Notes on a minibinder for a DUF600 domain-containing protein

A lone histidine stands out at this site, the only one among the target residues that the binder meets. It sits on a helix of the DUF600 domain-containing protein from Microbacterium, close to alanine, isoleucine, lysine and phenylalanine side chains. The binder is a minibinder of 91 residues. Every structure here is a prediction, every verdict on binding is inferred from such structures, and nothing was measured.

Target sequence: MAASAEVEQEILRDLISKWISLGLEYISGTEGVRAIYIYAANEVPGSTYVGIAFEKDGEIQYPARARGGGSQATNLSAHLIKLLFEDLAEARHSFEETGVPPPTEYRVYFEIGTRKLDVQLSREIIYRGTGKAPSVDGFTLWLGDRAPKL
Starting binder sequence: MIDFDDAPPIVVRPVDPDDGSRYRVQFGDEPPIEVTLEKAYILLVVAEALRHGDVEDPPDVVSEYLDDDPDAYRFLRAAQRAYREARRRRR

Modelled complex:
Amino acid sequence: MAASAEVEQEILRDLISKWISLGLEYISGTEGVRAIYIYAANEVPGSTYVGIAFEKDGEIQYPARARGGGSQATNLSAHLIKLLFEDLAEARHSFEETGVPPPTEYRVYFEIGTRKLDVQLSREIIYRGTGKAPSVDGFTLWLGDRAPKL
Amino acid sequence: MIDFDDAPPIVVRPVDPDDGSRYRVQFGDEPPIEVTLEKAYILLVVAEALRHGDVEDPPDVVSEYLDDDPDAYRFLRAAQRAYREARRRRR
Repeated sequence: MAASAEVEQEILRDLISKWISLGLEYISGTEGVRAIYIYAANEVPGSTYVGIAFEKDGEIQYPARARGGGSQATNLSAHLIKLLFEDLAEARHSFEETGVPPPTEYRVYFEIGTRKLDVQLSREIIYRGTGKAPSVDGFTLWLGDRAPKL
Repeated sequence: MIDFDDAPPIVVRPVDPDDGSRYRVQFGDEPPIEVTLEKAYILLVVAEALRHGDVEDPPDVVSEYLDDDPDAYRFLRAAQRAYREARRRRR
């Protein structure tokens, strides 16, 4: 119980730290980026989602546009997405090994200039049976009208 | 609140609402494709880049990150064509 809470916190700290590091590396050298938003969902066994967006010039944007677009930014964003998914999969494996149930939803906000970190976690079921998908609905459910748009 | 008036929508829905492993992704009126959530998100990010004119052709991301899936190529080429046409018609 105390050990279980410590194990959970360690897994989450490692995961969120890795996600933020990936986002910071990806946007390194890009002007005007104020914050990183990471949304993840993991409600159904074998199903995971991790999305990331960047607040740049007052607008929250998907990774490729936030880096200025082009073929290189597009390729780098696909690589970033793959790595984010891999980190969540590793964390889920760690939870399974310890018997600690992982959160089903993650809302991570990191403000670059201040290093302010806000993490909201949930174990609620949001998507199952609704026809919604985290890849298109997740940021909107969290951020409303500020969510990144295509 | 209004998306891009001249751009066809992208719809992502689970194949089975109780199963999170497979999703249908549809560009406009094109036939939908079935992918995992990871691939759906990659497709959305690439489509965004195409919509803004930041890339001329679908990048080689399909070969490296989408397993050379011919449905992914078809999806992205449909998006490329539609967004290119929308930009030419600018209102």

That histidine is the target's H79. In the starting template, the binder's Y65, on helix 2, rests against it and hydrogen-bonds to it, with the target's A78 and K82 alongside. The binder's helix 1 covers much of the rest. Its Y41 lies against the target's Y49, G51, Y62 and I81 and hydrogen-bonds to the backbone of I52, while L37 meets Y49 and P134, E38 meets F85, and V45 meets I81. Each design below makes several substitutions in the template at once. A design that improves on the template replaces it; otherwise the template stays.

The first design carries E38→D + Y41→I + E64→K. Predicted binding is greatly reduced, and the template stays. In the template, Y41 fills the pocket of contacts just described, E38 touches the target's F85, and E64 has no lasting contact. The edited binder settles into no reliable placement, so its new contacts cannot be read. A likely factor is that isoleucine has neither the ring nor the hydroxyl of tyrosine, though the three substitutions are not separated.

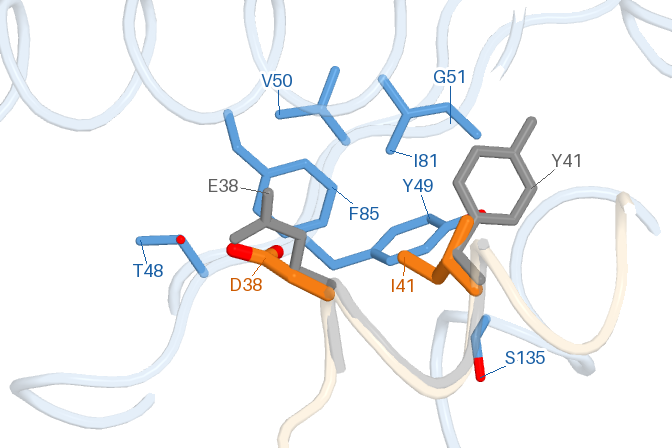
Binder substitutions Y41→I and E38→D, laid onto the earlier design's pose near the target's Y49, G51, I81 and F85, with old side chains gray, new ones orange and target residues blue. Only one of the repeated predictions is pictured each time, with dashes for its possible hydrogen bonds; the discussion ignores those that don't recur across predictions.

The next design combines P14→L + D18→Y + L37→V + V46→L. Its predicted binding is essentially unchanged, and the template is kept. On strand 1, P14 rests on the target's G131, while L14 makes only light contact with G131 and K132. In the loop, Y18 gains firmer contact with R128 and G129. On helix 1, V37 keeps Y49 but trades P134 for F85, and L46 stays against T74 as V46 did. Three of the four swaps exchange one nonpolar side chain for another, which may be why so little shifts.

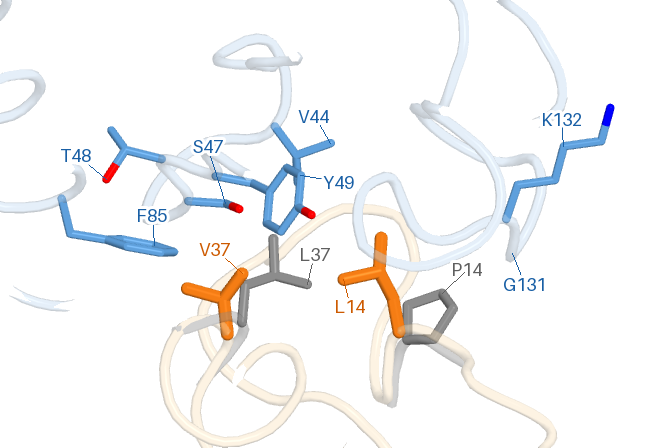
Binder substitutions L37→V and P14→L near the target's Y49, F85, G131 and K132.

F4→M + L37→F + L44→H + V45→I comes next. This design is expected to be a much weaker binder, and the template stays. L37 sits on the target's Y49 and P134, L44 on S135 and L150, and V45 on I81; F4, in a loop, has no steady contact. With the substitutions the model finds no dependable pose. Histidine is more polar than leucine and may suit the nonpolar L150 less well, but phenylalanine at 37 is a bulky change too, and the design cannot divide the blame.

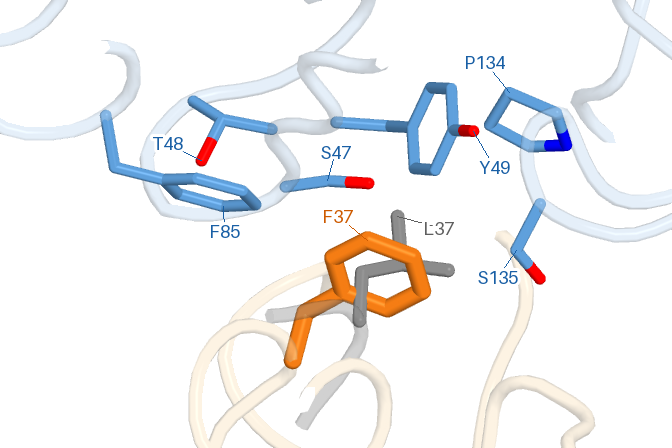
Binder substitution L37→F near the target's Y49, F85, P134 and S135.

Now the template takes F27→L + E38→L + R51→A. The design ranks far higher and becomes the new template. L38 reaches the target's I81 as well as F85, where E38 met F85 alone. R51 had hydrogen-bonded to the backbone of L150, and A51 gives up that contact. Position 27 has no steady contact before or after. Elsewhere, I42 gains A78, L44 gains V136 and V45 gains Y62. Leucine probably suits I81 and F85 because it is nonpolar where glutamate is charged, but the gain belongs to the set.

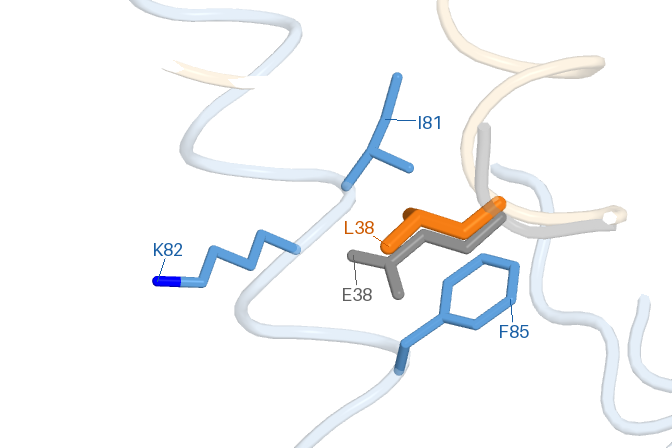
Binder substitution E38→L near the target's I81, K82 and F85.

With that template, the substitutions are V12→I + L44→F + Y65→V. The predicted effect is strongly negative, so the template is retained. V12, on strand 1, lies against the target's A133 and V136; L44 covers S135 and V136; Y65 touches N75, A78, H79 and K82 and hydrogen-bonds to H79. No trustworthy pose emerges for the edited binder. Valine's side chain cannot form a hydrogen bond to H79, which is one plausible cost among the three.

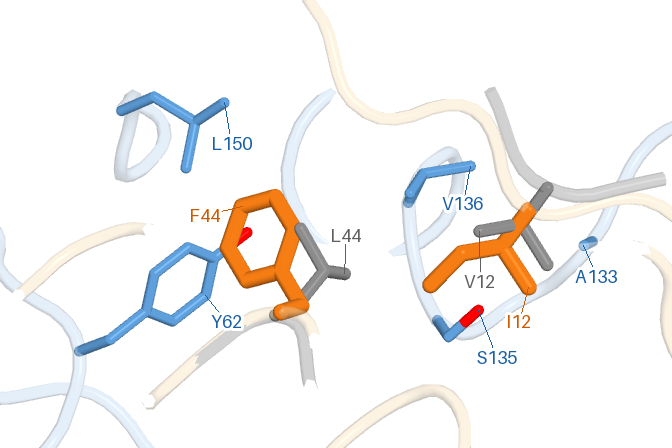
Binder substitutions V12→I and L44→F, laid onto the earlier design's pose near the target's A133, S135, V136 and L150.

The following design has F4→Y + L38→R + V45→D + V61→Q. Predicted binding is improved, and this becomes the template. D45 keeps V45's contacts with the target's Y62, P63, A64 and I81, and adds hydrogen bonds to S77 and to the backbone of A64. R38 holds F85 but lets go of I81. Y4 still rests on L150, and the backbone of Q61 still hydrogen-bonds to N75, as that of V61 did. A49 gains A64 and V62 gains T74, while D54 and V55 lose G69 and G70. Aspartate's ability to hydrogen-bond where valine's side chain cannot is a reasonable explanation, though not an isolated one.

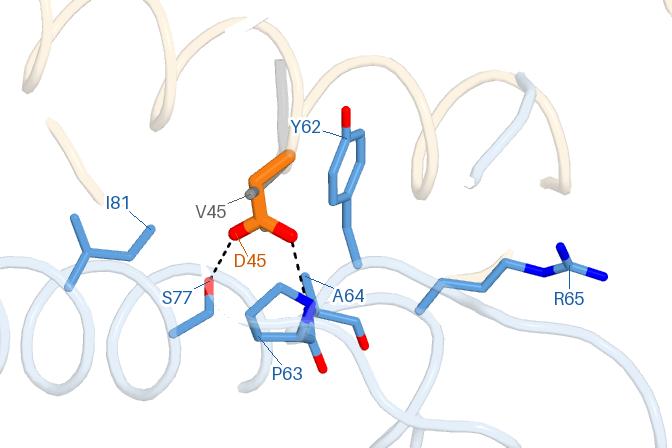
Binder substitution V45→D near the target's Y62, P63, A64, S77 and I81.

I2→L + R38→E + D54→S + Y83→I is then applied. The design ranks lower, by a plain margin, and the template stays. L2 moves from the target's K149 to L150, and E38 still lies on F85. In the loop, S54 brushes G68 and G69 in addition to the R65 and G70 that D54 touched. On helix 3, I83 loses a light contact with L150. These contacts account for little of the drop; losing D54's negative charge near R65 may contribute.

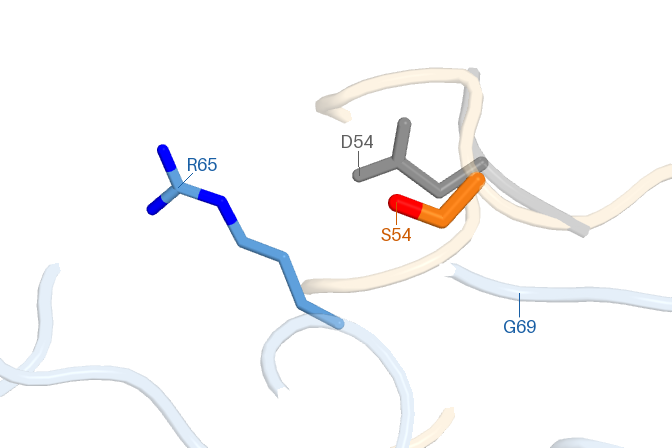
Binder substitution D54→S near the target's R65 and G69.

Another design tests L37→V + A49→D + Y65→I. It is predicted to be very harmful, and the template is unchanged. L37 covers the target's Y49, P134 and S135, A49 sits by A64 and R65, and Y65 holds H79 and its neighbors. The edited binder has no pose worth reading. Isoleucine, like valine, cannot hydrogen-bond through its side chain to H79. L37→V also appeared in the design that left binding unchanged, which turns some suspicion toward the other two.

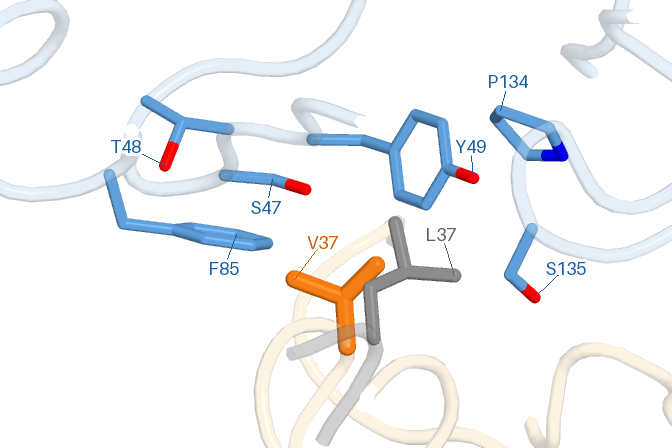
Binder substitution L37→V near the target's Y49, F85, P134 and S135.

R38→L + Y41→Q + D45→V follows. This is expected to be a far weaker binder, and the template stays. Here the pose can be read. L38 gains the target's I81 and K82 beside F85. Q41 keeps Y49 and I81 but loses G51, Y62 and the hydrogen bond to the backbone of I52. V45 is left with slight contact at T74, S77 and I81, without either of D45's hydrogen bonds. E48 also loses R65 and its bond to the backbone of Y62. Glutamine is polar but has no aromatic ring, so it may replace tyrosine poorly; the loss of D45 is mixed in.

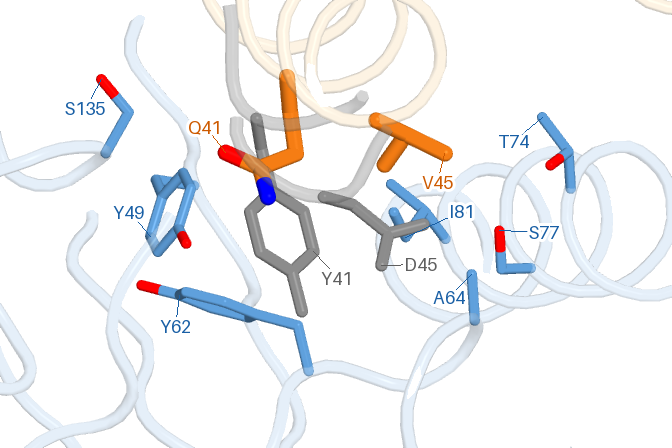
Binder substitutions Y41→Q and D45→V near the target's Y49, Y62, A64, S77 and I81.

In the next design, Y4→L + R38→Q + Y65→G are made together. Predicted binding is greatly reduced, so the template is kept. L4 stays on the target's L150 and Q38 on F85, but G65 has no steady contact where Y65 met A78, H79 and K82. Q61 loses its backbone hydrogen bond to N75, and V62 loses T74; P59 gains T74 and E64 gains K82. Glycine has no side chain to offer H79, which is the clearest loss here, though not an isolated one.

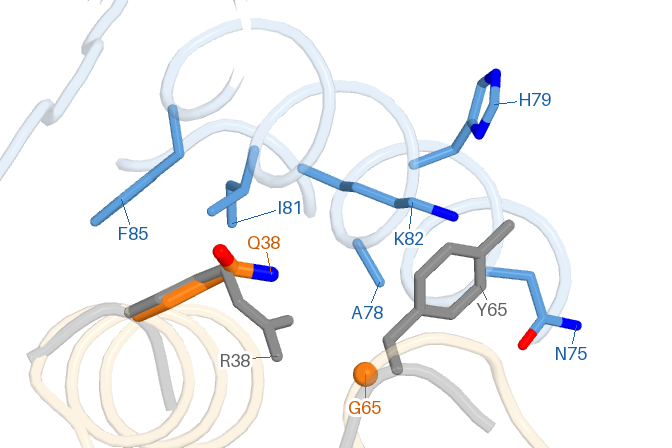
Binder substitutions Y65→G and R38→Q near the target's A78, H79, K82 and F85.

The substitutions G20→A + L37→F + A40→L + E48→Y come next. The design ranks far lower, and the template stays. E48, on helix 1, forms a salt bridge with the target's R65, hydrogen-bonds to the backbone of Y62 and touches K149 and L150. G20 pairs backbone to backbone with P45, L37 covers Y49, P134 and S135, and A40 grazes S135. The edited model offers no firm placement. Tyrosine lacks glutamate's negative charge and so cannot keep the salt bridge, one probable loss among four changes.

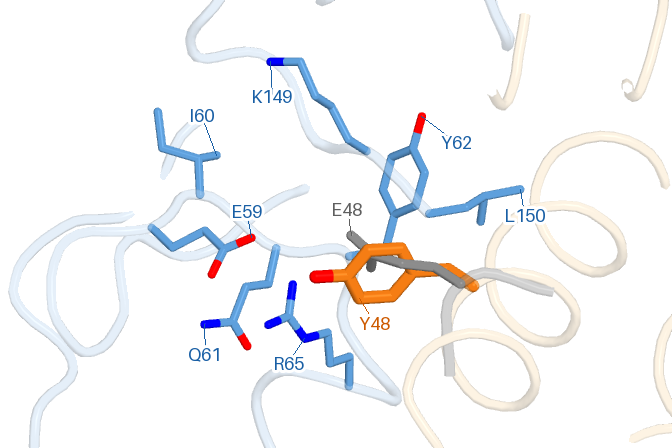
Binder substitution E48→Y, laid onto the earlier design's pose near the target's Y62, R65, K149 and L150.

L44→M + D45→E + E48→V + Q61→N makes up another design. The predicted effect is strongly negative, and the template holds. In the template, L44 meets the target's S135 and V136, D45 bonds to S77 and the backbone of A64, E48 bridges to R65, and the backbone of Q61 bonds to N75. None of the replacements can be placed with confidence. Valine is uncharged, so the salt bridge to R65 cannot form. Glutamate at 45 keeps the charge but is longer, and its own effect stays unknown.

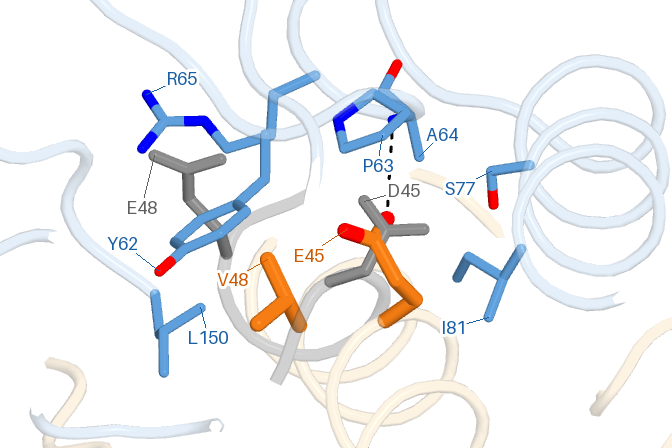
Binder substitutions D45→E and E48→V near the target's Y62, A64, R65, S77 and L150.

Next, Y23→K + D45→L + V46→I + A47→S are introduced. Predicted binding falls sharply, and the template stays. Y23, on strand 2, rests on the target's A133; D45 holds Y62, P63, A64, S77 and I81; V46 lies against T74; A47 only grazes L150. The new pose is unreliable. Leucine's side chain cannot form D45's hydrogen bonds, a sensible suspect, while the lysine facing A133 is another.

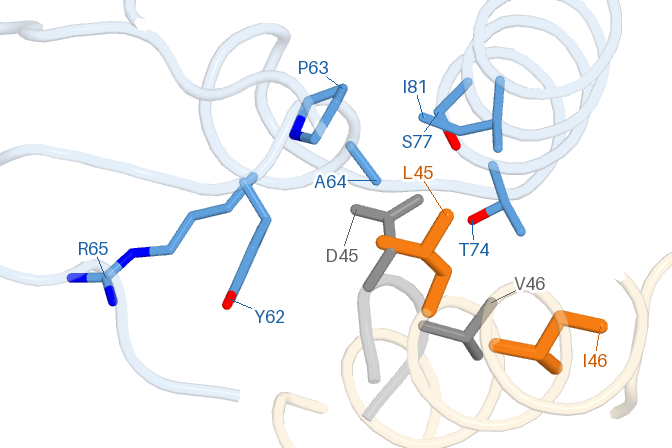
Binder substitutions D45→L and V46→I near the target's Y62, A64, T74, S77 and I81.

P14→T + S21→T + V55→N + V62→S is tried on the same template. It is expected to be a much weaker binder, and nothing is carried forward. T14 has only light contact with the target's G131 and A133, and T21 grazes G46 as S21 did. N55 leaves T74 and hydrogen-bonds to the backbone of G70. S62, on helix 2, loses both T74 and A78, while Y65 loses K82 and its bond to H79. Serine is smaller and more polar than valine, which may loosen helix 2 here.

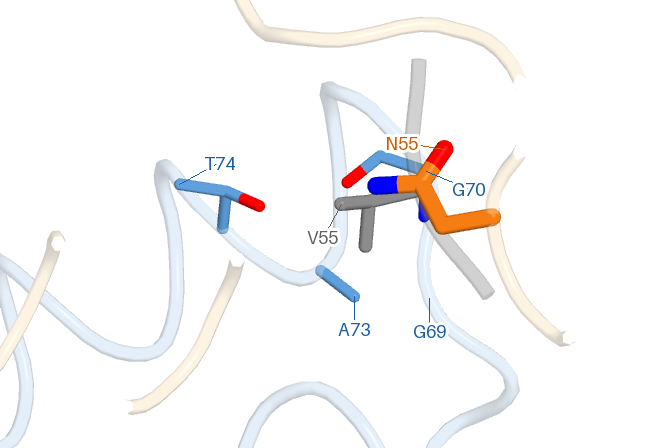
Binder substitution V55→N near the target's G69, G70, A73 and T74.

The design after that holds A40→S + L44→P + Y83→F. It is predicted to be very harmful, and the template stays. L44 rests on the target's S135 and V136; A40 and Y83 touch S135 and L150 only lightly. No dependable pose remains. Proline fits poorly within a helix, so L44→P is the likeliest problem, though it is not tested alone.

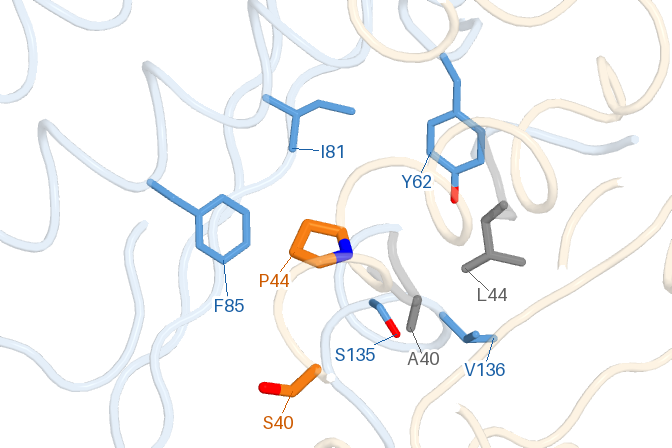
Binder substitutions L44→P and A40→S, laid onto the earlier design's pose near the target's S135 and V136.

I2→W + R38→I + I42→F forms the next design. It ranks far lower, leaving the template in place. W2 loses the target's K149, I38 keeps F85, and F42 keeps A78 but loses I81. D45 also loses I81, Q61 its backbone bond to N75, and V62 its contact with T74, while E64 gains a salt bridge with K82. Phenylalanine is larger than isoleucine and may crowd this part of helix 1.

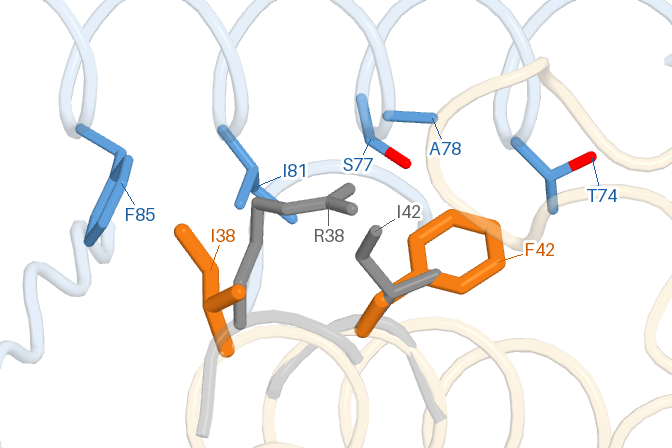
Binder substitutions I42→F and R38→I near the target's T74, A78, I81 and F85.

Y4→L + G20→L + S21→N + Y65→T is the design that follows. Predicted binding is greatly reduced, and the template stays. L20 gains the target's V44, Y127 and R128, its backbone bonding to S47 instead of P45, and N21 gains S47. Yet L4 loses L150, and T65 keeps only A78. Threonine retains a hydroxyl but is smaller than tyrosine and has no ring, which may be why H79 is lost.

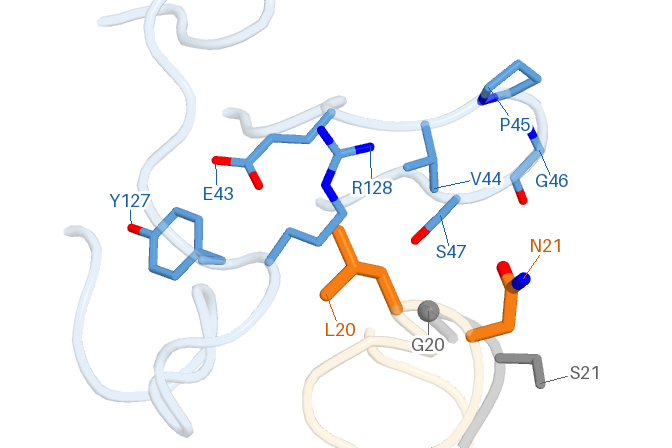
Binder substitutions G20→L and S21→N near the target's V44, P45, S47, Y127 and R128.

The best design is therefore the one that added F4→Y + L38→R + V45→D + V61→Q to the template already carrying F27→L, E38→L and R51→A. It is expected to be a far stronger binder than the start, and its predicted interface is confident.

Best binder sequence: MIDYDDAPPIVVRPVDPDDGSRYRVQLGDEPPIEVTLRKAYILLDVAEALAHGDVEDPPDQVSEYLDDDPDAYRFLRAAQRAYREARRRRR

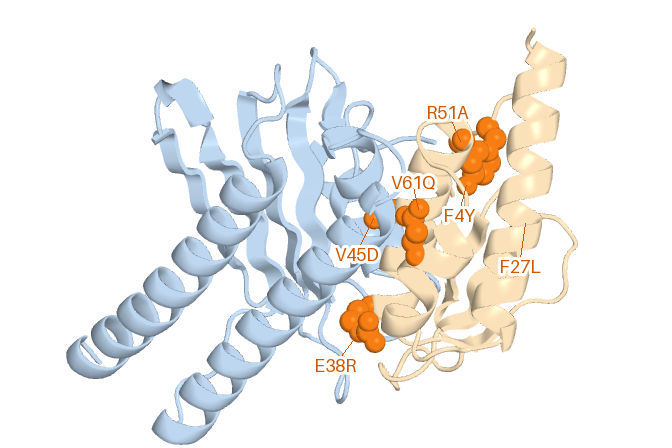
The whole final complex, with the target pale blue, the binder pale orange and the side chains that differ from the start shown as orange spheres.

What this target wants, as far as the predictions favor anything, is a helix 1 that mixes nonpolar, aromatic and acidic side chains. Tyrosine at 41 serves Y49, Y62, I81 and the backbone of I52; isoleucine and glutamine there both appear in much weaker designs. Leucine at 44 faces S135 and V136, and histidine, phenylalanine, methionine and proline all fare badly in company. At 37, leucine or perhaps valine is favored over phenylalanine. Acids suit two places: aspartate at 45, near S77 and A64, and glutamate at 48, opposite R65. On helix 2, tyrosine at 65 looks important for H79, since valine, isoleucine, glycine and threonine all accompany large losses.

Position 38 is less settled. Leucine and arginine each arrive in an improved design, yet leucine also appears in a poor one, so its neighbors matter. The predictions advise against removing the ring at 65 or 41, the charge at 48, or the small glycine at 20. Because substitutions always came in groups, these remain preferences rather than proven rules.